# Substitutions in a nanobody against L-rhamnose mutarotase

The starting design was a 126-residue nanobody modelled against a helical stretch and adjoining loop of L-rhamnose mutarotase from Actinomycetes. Every structure and binding outcome here was computed, and none was measured.

Target sequence: MSGGAGPGEQVCHLYRLRPGAEAEYERRHARVWPELSALLDEAGIYDYHIYRRDLLLICVLRTRWGHAHAGAVTGSSDVQARWTASLAGLFAEIADADGEPLWAYPVFHHPGHPPP

Starting design: QVQLVESGGGLVQPGGSLRLSCAASGFSFTEYTFLALGWFRQAPGQGLEAVAAIQIFDFYKYYADSVKGRFTISRDNSKNTLYLQMNSLRAEDTAVYYCAAGRLGGGFSPDDFDYWGQGTLVTVSS

A model of the two together, with the target as the first chain:
Amino acid sequence: MSGGAGPGEQVCHLYRLRPGAEAEYERRHARVWPELSALLDEAGIYDYHIYRRDLLLICVLRTRWGHAHAGAVTGSSDVQARWTASLAGLFAEIADADGEPLWAYPVFHHPGHPPP
Amino acid sequence: QVQLVESGGGLVQPGGSLRLSCAASGFSFTEYTFLALGWFRQAPGQGLEAVAAIQIFDFYKYYADSVKGRFTISRDNSKNTLYLQMNSLRAEDTAVYYCAAGRLGGGFSPDDFDYWGQGTLVTVSS
Repeated sequence: MSGGAGPGEQVCHLYRLRPGAEAEYERRHARVWPELSALLDEAGIYDYHIYRRDLLLICVLRTRWGHAHAGAVTGSSDVQARWTASLAGLFAEIADADGEPLWAYPVFHHPGHPPP
Repeated sequence: QVQLVESGGGLVQPGGSLRLSCAASGFSFTEYTFLALGWFRQAPGQGLEAVAAIQIFDFYKYYADSVKGRFTISRDNSKNTLYLQMNSLRAEDTAVYYCAAGRLGGGFSPDDFDYWGQGTLVTVSS
């Protein structure tokens, strides 16, 4: 399961925005709260990218200490709770019927030889 | 309007299991009106203790140290129902268990939760 991803492992999950929420979502992420950035660092989250195609959001990230640890840090944070509450109305879908994240699973990985 | 109704309590021997259910009405878990769902308990002569909770949006699950490894919180969005699976029950788990919902989330104290069920009694006795 991607939620059990270990240190350095990439995870990908999906969200869907409500129609009309696109511009507000992008505006909010053009400059996130400094305290949210600090929280992400504290949680060990890095290489965190969010891509949008129409209403679909594709969230890709890595964690320094594992995804479960990162979730424990963010999930017990007042900063995260306030950030989430301020955005929750923009989303149409964040979870499957069982209340689990909409994980996207790896199918292919070519590590290659990235530039230094 | 907003109602939380617990069920599944009862008498059980030490080492036994129970599954508590909390049926929600007046809102849907997928409308994100409430960002935290949780179970609390109150034993005779004791204060209200957080047992387990879910932060709906970031999927974090909190457990009190006294129940880790024995209790599991979960939900079924299609049934609008929150669950608490309680395994390896001990006498000290005896309490009235309450389901609760919070509009914001981020904390696990009773003050972080806005709506409460009526409670269901769990008695663990040999």

Residues are numbered sequentially along each chain, not by an antibody scheme. In the binder's CDR2, Phe57 lay against target Thr84, Ala88, Phe91 and Ile94, and Phe59 against the target loop between Ile94 and Pro101. Binder Tyr60 covered target Gly71, Ala72 and Gly75, while Leu35 of CDR1 met target Thr84 and Ala85. Binder Tyr32, Gln55, Arg75 and Asn77 hydrogen-bonded to the target backbone at Ile94, Gly75, Gly99 and Ala97, respectively.

Each variant was built on the best design so far, called the template.

## Ser57 and Ser106

Relative to the template, serine in place of both Phe57 and Gly106 weakened the predicted association. Neither serine could be placed reliably. Losing the ring from a largely nonpolar patch was a plausible cause, though the two substitutions were not separated.

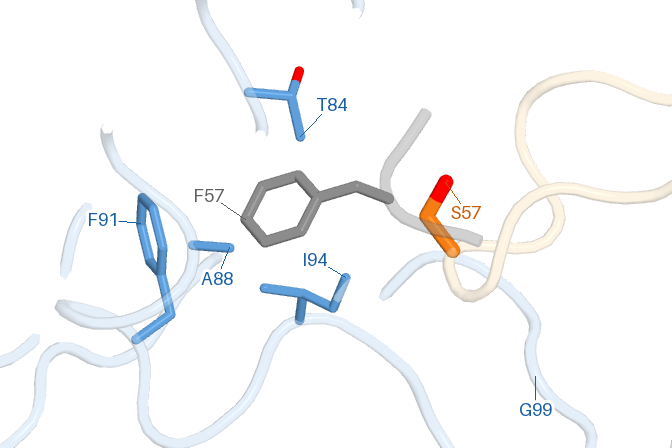
Serine (orange) in place of Phe57 (gray), overlaid on the template's pose, with target Thr84, Ala88, Phe91 and Ile94 (blue). Here and below, any dashes link polar atoms that lie close in one sampled model; the text follows the consensus of the predictions, so the two can differ.

## Ile57 and Val60

Introducing isoleucine in place of Phe57 and valine in place of Tyr60 loosened the template's modelled grip. The new contacts were uncertain, but these shorter, branched side chains may have covered less of the target than the rings had.

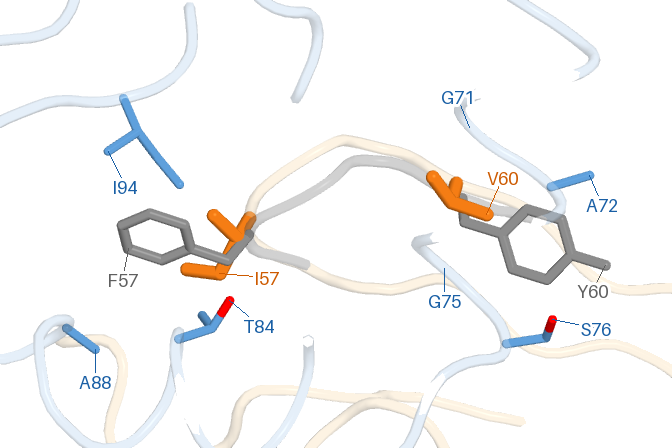
Ile57 and Val60, overlaid on the template's pose, with target Gly71, Ala72, Thr84 and Ile94.

## Leu59 and Leu60

Leucine in place of both Phe59 and Tyr60 was predicted to be affinity-reducing. Neither leucine had a well-defined position. Hydrophobicity alone apparently could not replace flat rings at the target's loop, its Gly71 to Gly75 surface, or both.

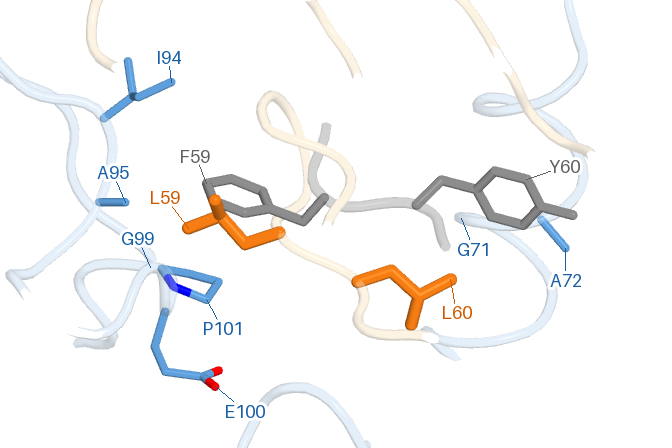
Leu59 and Leu60 with target Gly71, Ala72, Ile94 and Pro101.

## Met56 and Met106

The binder bearing methionine in place of both Ile56 and Gly106 was predicted to engage less tightly than the template. Ile56 had only grazed target Ile94, and Gly106 target Ser76, Ser77 and Ala81. With the methionines' placement uncertain, these contacts did not explain the loss.

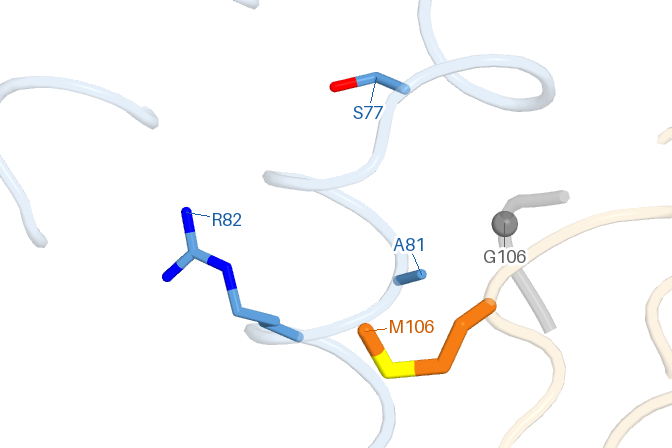
Methionine in place of Gly106, with target Ser77, Ala81 and Arg82.

## Ala35

With the template as the baseline, alanine in place of Leu35 lowered computed affinity. No dependable pose emerged, but a methyl group was probably too short to reproduce leucine's packing against target Thr84 and Ala85.

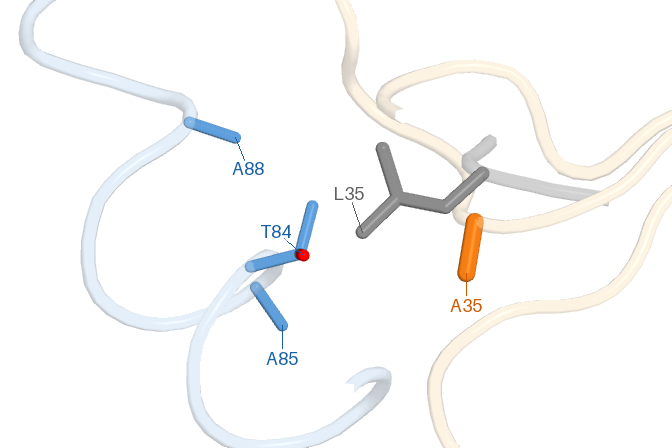
Alanine in place of Leu35, with target Thr84, Ala85 and Ala88.

## His32

Relative to the template, histidine in place of Tyr32 strengthened the predicted association. Tyrosine had touched target Ile94 and hydrogen-bonded to its backbone. Histidine bonded instead to the backbone of target Phe91 and touched both residues, suggesting that the smaller polar ring fitted this loop better. Binder Asp58 also gained contact with target Gly75. This variant became the template.

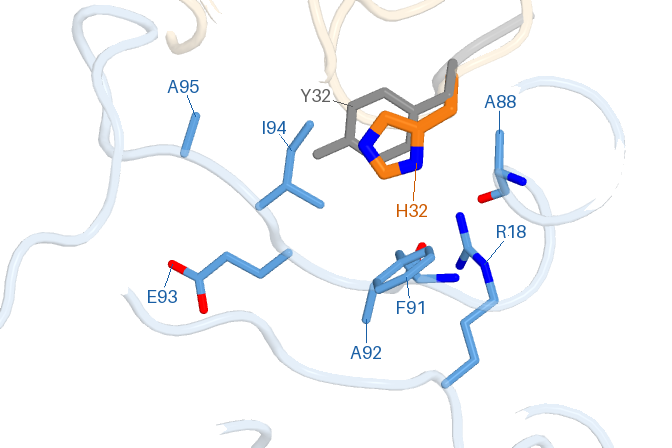
Histidine in place of Tyr32, with target Ala88, Phe91 and Ile94.

## Asp31 and Met57

Introducing aspartate in place of Glu31 and methionine in place of Phe57 improved the modelled grip. Glu31 had scarcely reached target Arg18, whereas Asp31 made a backbone hydrogen bond to it. Methionine kept phenylalanine's partners. Binder Asp58 left target Gly75 and hydrogen-bonded to target Gln80 and Thr84, while binder His32 and Leu35 lost contact with target Ile94 and Thr84, respectively. The new bonds may have outweighed the lost packing, and both substitutions were carried forward.

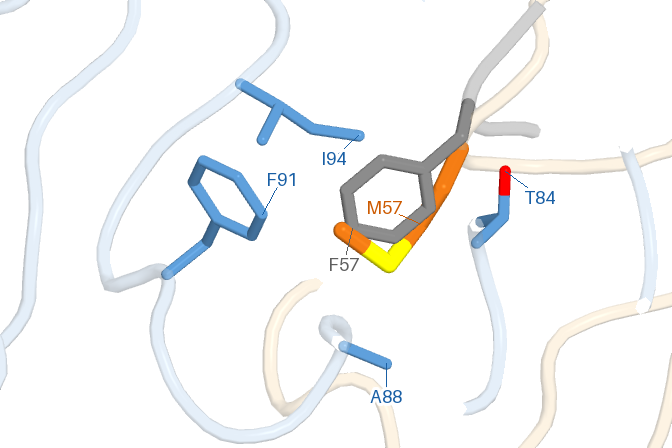
Methionine in place of Phe57, with target Thr84, Ala88, Phe91 and Ile94.

## Ala56

Alanine in place of Ile56 was predicted to be strongly affinity-reducing. Its position was unresolved, and isoleucine's faint contact with target Ile94 hardly accounted for the loss. Isoleucine may instead have supported the shape of CDR2.

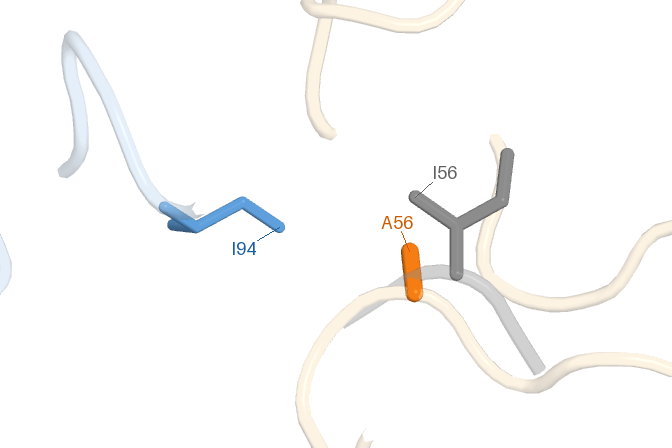
Alanine in place of Ile56, with target Ile94.

## Tyr32 and Trp58

The binder bearing tyrosine in place of His32 and tryptophan in place of Asp58 was predicted to engage far less tightly than the template. Tyrosine moved the backbone hydrogen bond from target Phe91 back to Ile94. Tryptophan spread over target Gly75, Gln80, Ala81 and Thr84 but lacked aspartate's hydrogen bonds, a loss that broader packing may not have repaid.

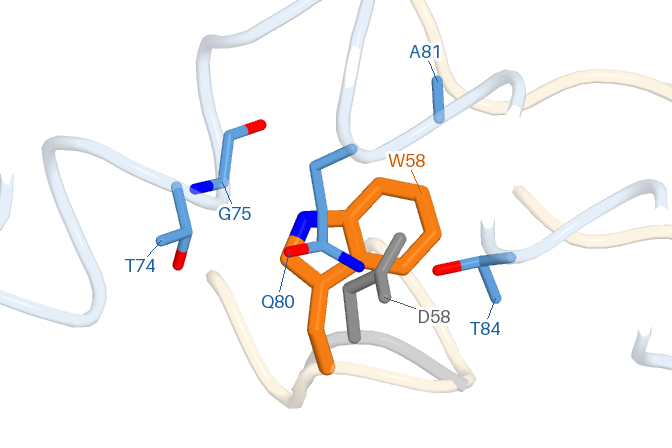
Tryptophan in place of Asp58, with target Gly75, Gln80, Ala81 and Thr84.

## Tyr32 and Leu57

Against the template baseline, tyrosine in place of His32 and leucine in place of Met57 lowered computed affinity. Tyrosine again bonded to target Ile94 rather than Phe91, and leucine kept methionine's partners except target Phe91. Either change at that residue could have contributed.

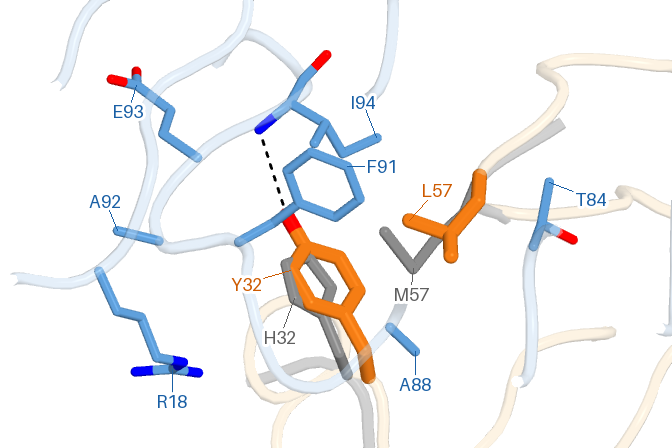
Tyr32 and Leu57 with target Thr84, Ala88, Phe91 and Ile94.

## Ser59

Relative to the template, serine in place of Phe59 greatly weakened the predicted association. The ring had rested on target Ile94, Ala95, Glu100 and Pro101. Serine, which could not be located with confidence, was probably too small and polar to cover that loop.

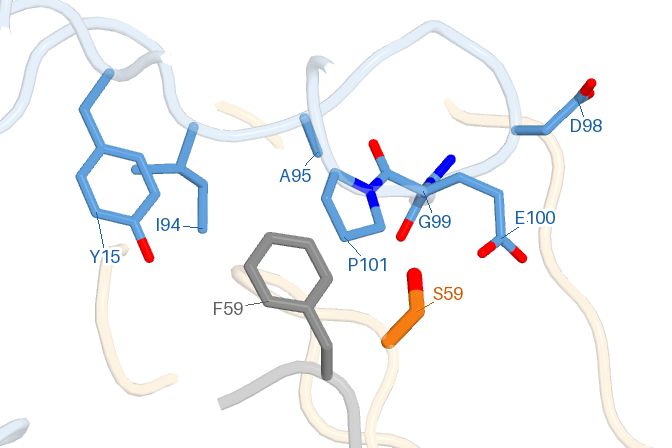
Serine in place of Phe59, overlaid on the template's pose, with target Ile94, Ala95, Glu100 and Pro101.

## Tyr57 and Tyr104

Introducing tyrosine in place of both Met57 and Leu104 improved the modelled grip. Tyr57 retained methionine's partners. In CDR3, Leu104 had only brushed target Ala85, whereas Tyr104 lay against target Ala81 and hydrogen-bonded to target Asp78. Binder His32 exchanged its bond and packing at target Phe91 for contact with Ala88 and Gly89. Binder Gln55 gained packing against target Gly75, and binder Leu35 lost it at target Ala88. The CDR3 bond plausibly helped, although neither substitution was tested alone. Both entered the template.

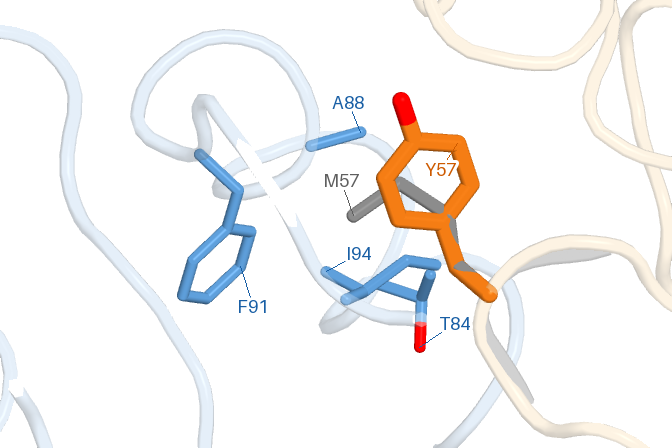
Tyrosine in place of Met57, with target Thr84, Ala88, Phe91 and Ile94.

## His55 and Ile60

Histidine in place of Gln55 with isoleucine in place of Tyr60 was predicted to be strongly affinity-reducing. Neither had a reliable placement. Both original residues had met target Gly75, so the pair may have disrupted the backbone hydrogen bond and flat packing there.

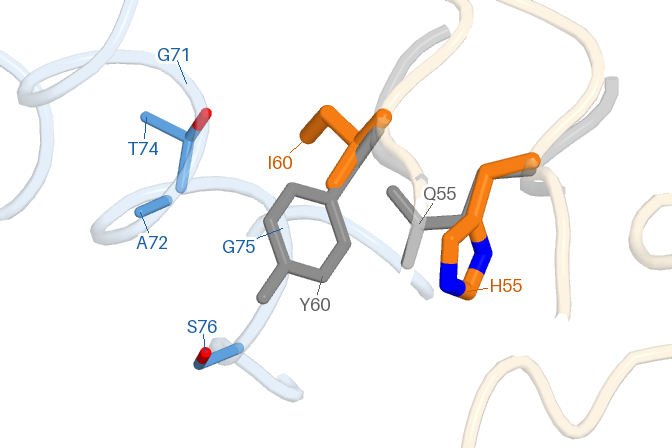
His55 and Ile60, overlaid on the template's pose, with target Gly71, Ala72 and Gly75.

## His58 and Trp104

The binder bearing histidine in place of Asp58 and tryptophan in place of Tyr104 was predicted to engage far less tightly than the template. Its contacts were uncertain, but the larger side chains may have forfeited hydrogen bonds to target Gln80, Thr84 and Asp78.

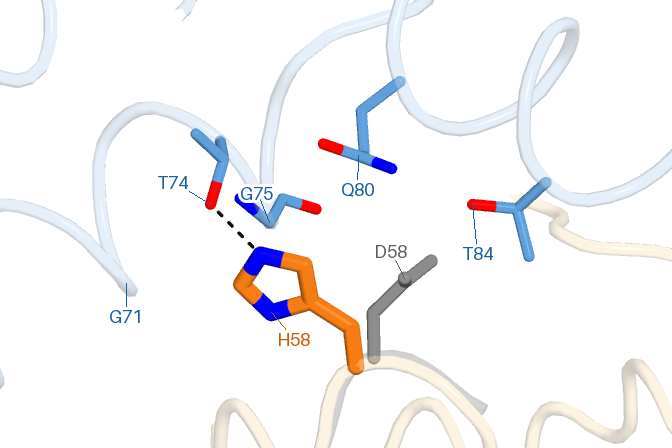
Histidine in place of Asp58, with target Gly75, Gln80 and Thr84.

## His57 and Asp105

With the template as the baseline, histidine in place of Tyr57 and aspartate in place of Gly105 sharply lowered computed affinity. Neither settled into a clear position. Histidine may have been too polar for the patch around target Phe91, or aspartate poorly accommodated where glycine had skimmed target Ala81.

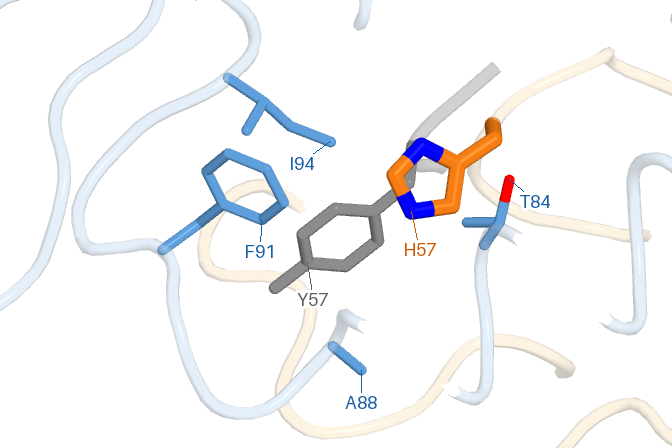
Histidine in place of Tyr57, with target Thr84, Ala88, Phe91 and Ile94.

## Pro56

Relative to the template, proline in place of Ile56 greatly weakened the predicted association. The pose was uncertain, and isoleucine had made only glancing contact with target Ile94. As with alanine, altered CDR2 shape was a possible cause, especially as proline restricts the backbone.

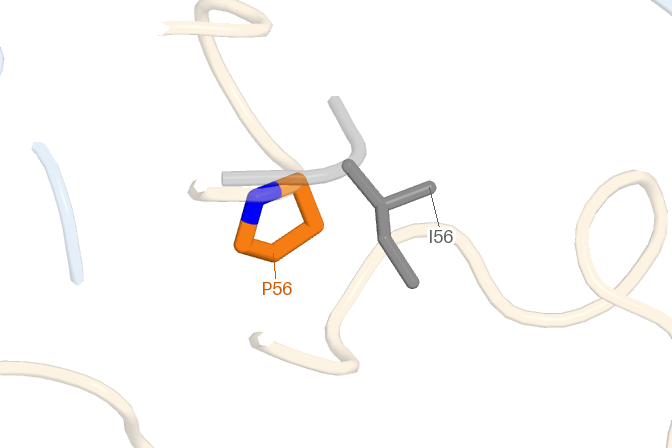
Proline in place of Ile56, overlaid on the template's pose, with no target residue near enough to draw.

## Trp57 and Arg104

Introducing tryptophan in place of Tyr57 and arginine in place of Tyr104 greatly loosened the modelled grip. Neither could be positioned reliably, so no salt bridge to target Asp78 was established. Tryptophan may have crowded the patch around target Ala88, or arginine failed to replace tyrosine's bond and packing.

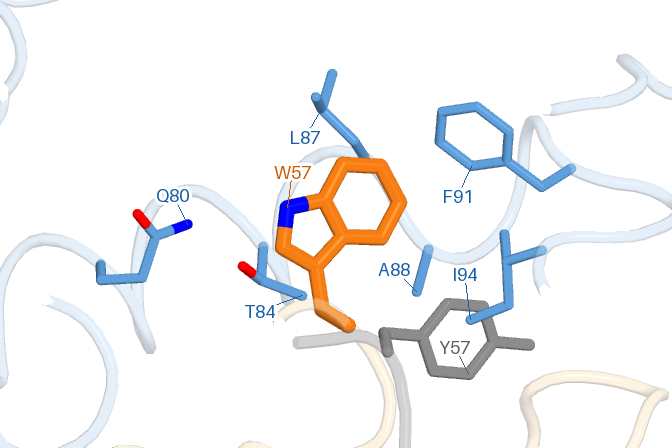
Tryptophan in place of Tyr57, with target Thr84, Ala88, Phe91 and Ile94.

## Asp31, His32, Tyr57 and Tyr104 together

The best design carried aspartate in place of Glu31, histidine in place of Tyr32, and tyrosine in place of both Phe57 and Leu104. Its predicted binding was far better than the starting design's, with moderate confidence in the interface. Binder Lys61 formed a salt bridge with target Glu100, while binder Asp76 sat near the like-charged target Asp98.

Final design: QVQLVESGGGLVQPGGSLRLSCAASGFSFTDHTFLALGWFRQAPGQGLEAVAAIQIYDFYKYYADSVKGRFTISRDNSKNTLYLQMNSLRAEDTAVYYCAAGRYGGGFSPDDFDYWGQGTLVTVSS

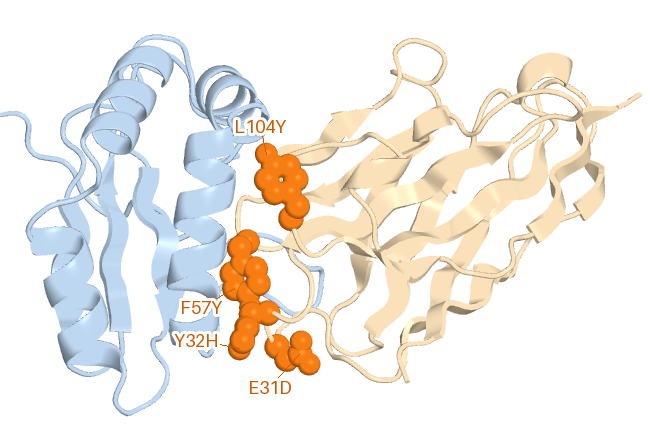
The final complex, with the target pale blue, the binder pale orange and side chains differing from the start as orange spheres.

## What the predictions favored

The predictions favored an interface centered on the binder's CDR2. They preferred aromatic rings at 59, against the target loop, and at 60, over small helical residues. Position 57 accommodated phenylalanine, methionine or tyrosine, each spanning target Thr84, Ala88, Phe91 and Ile94, though it was never varied alone. Around this packing, binder Gln55 bonded to the backbone of target Gly75, binder Asp58 to target Gln80 and Thr84, and binder Tyr104 to target Asp78.

Single substitutions gave the clearest support to binder His32, Leu35, Ile56 and Phe59. The predictions disfavored shrinking those hydrophobic residues, even Ile56, which scarcely met the target. Paired substitutions argued less directly against exchanging the CDR2 rings for branched or small polar side chains, and against trading the hydrogen bonds at 58 and 104 for bulk.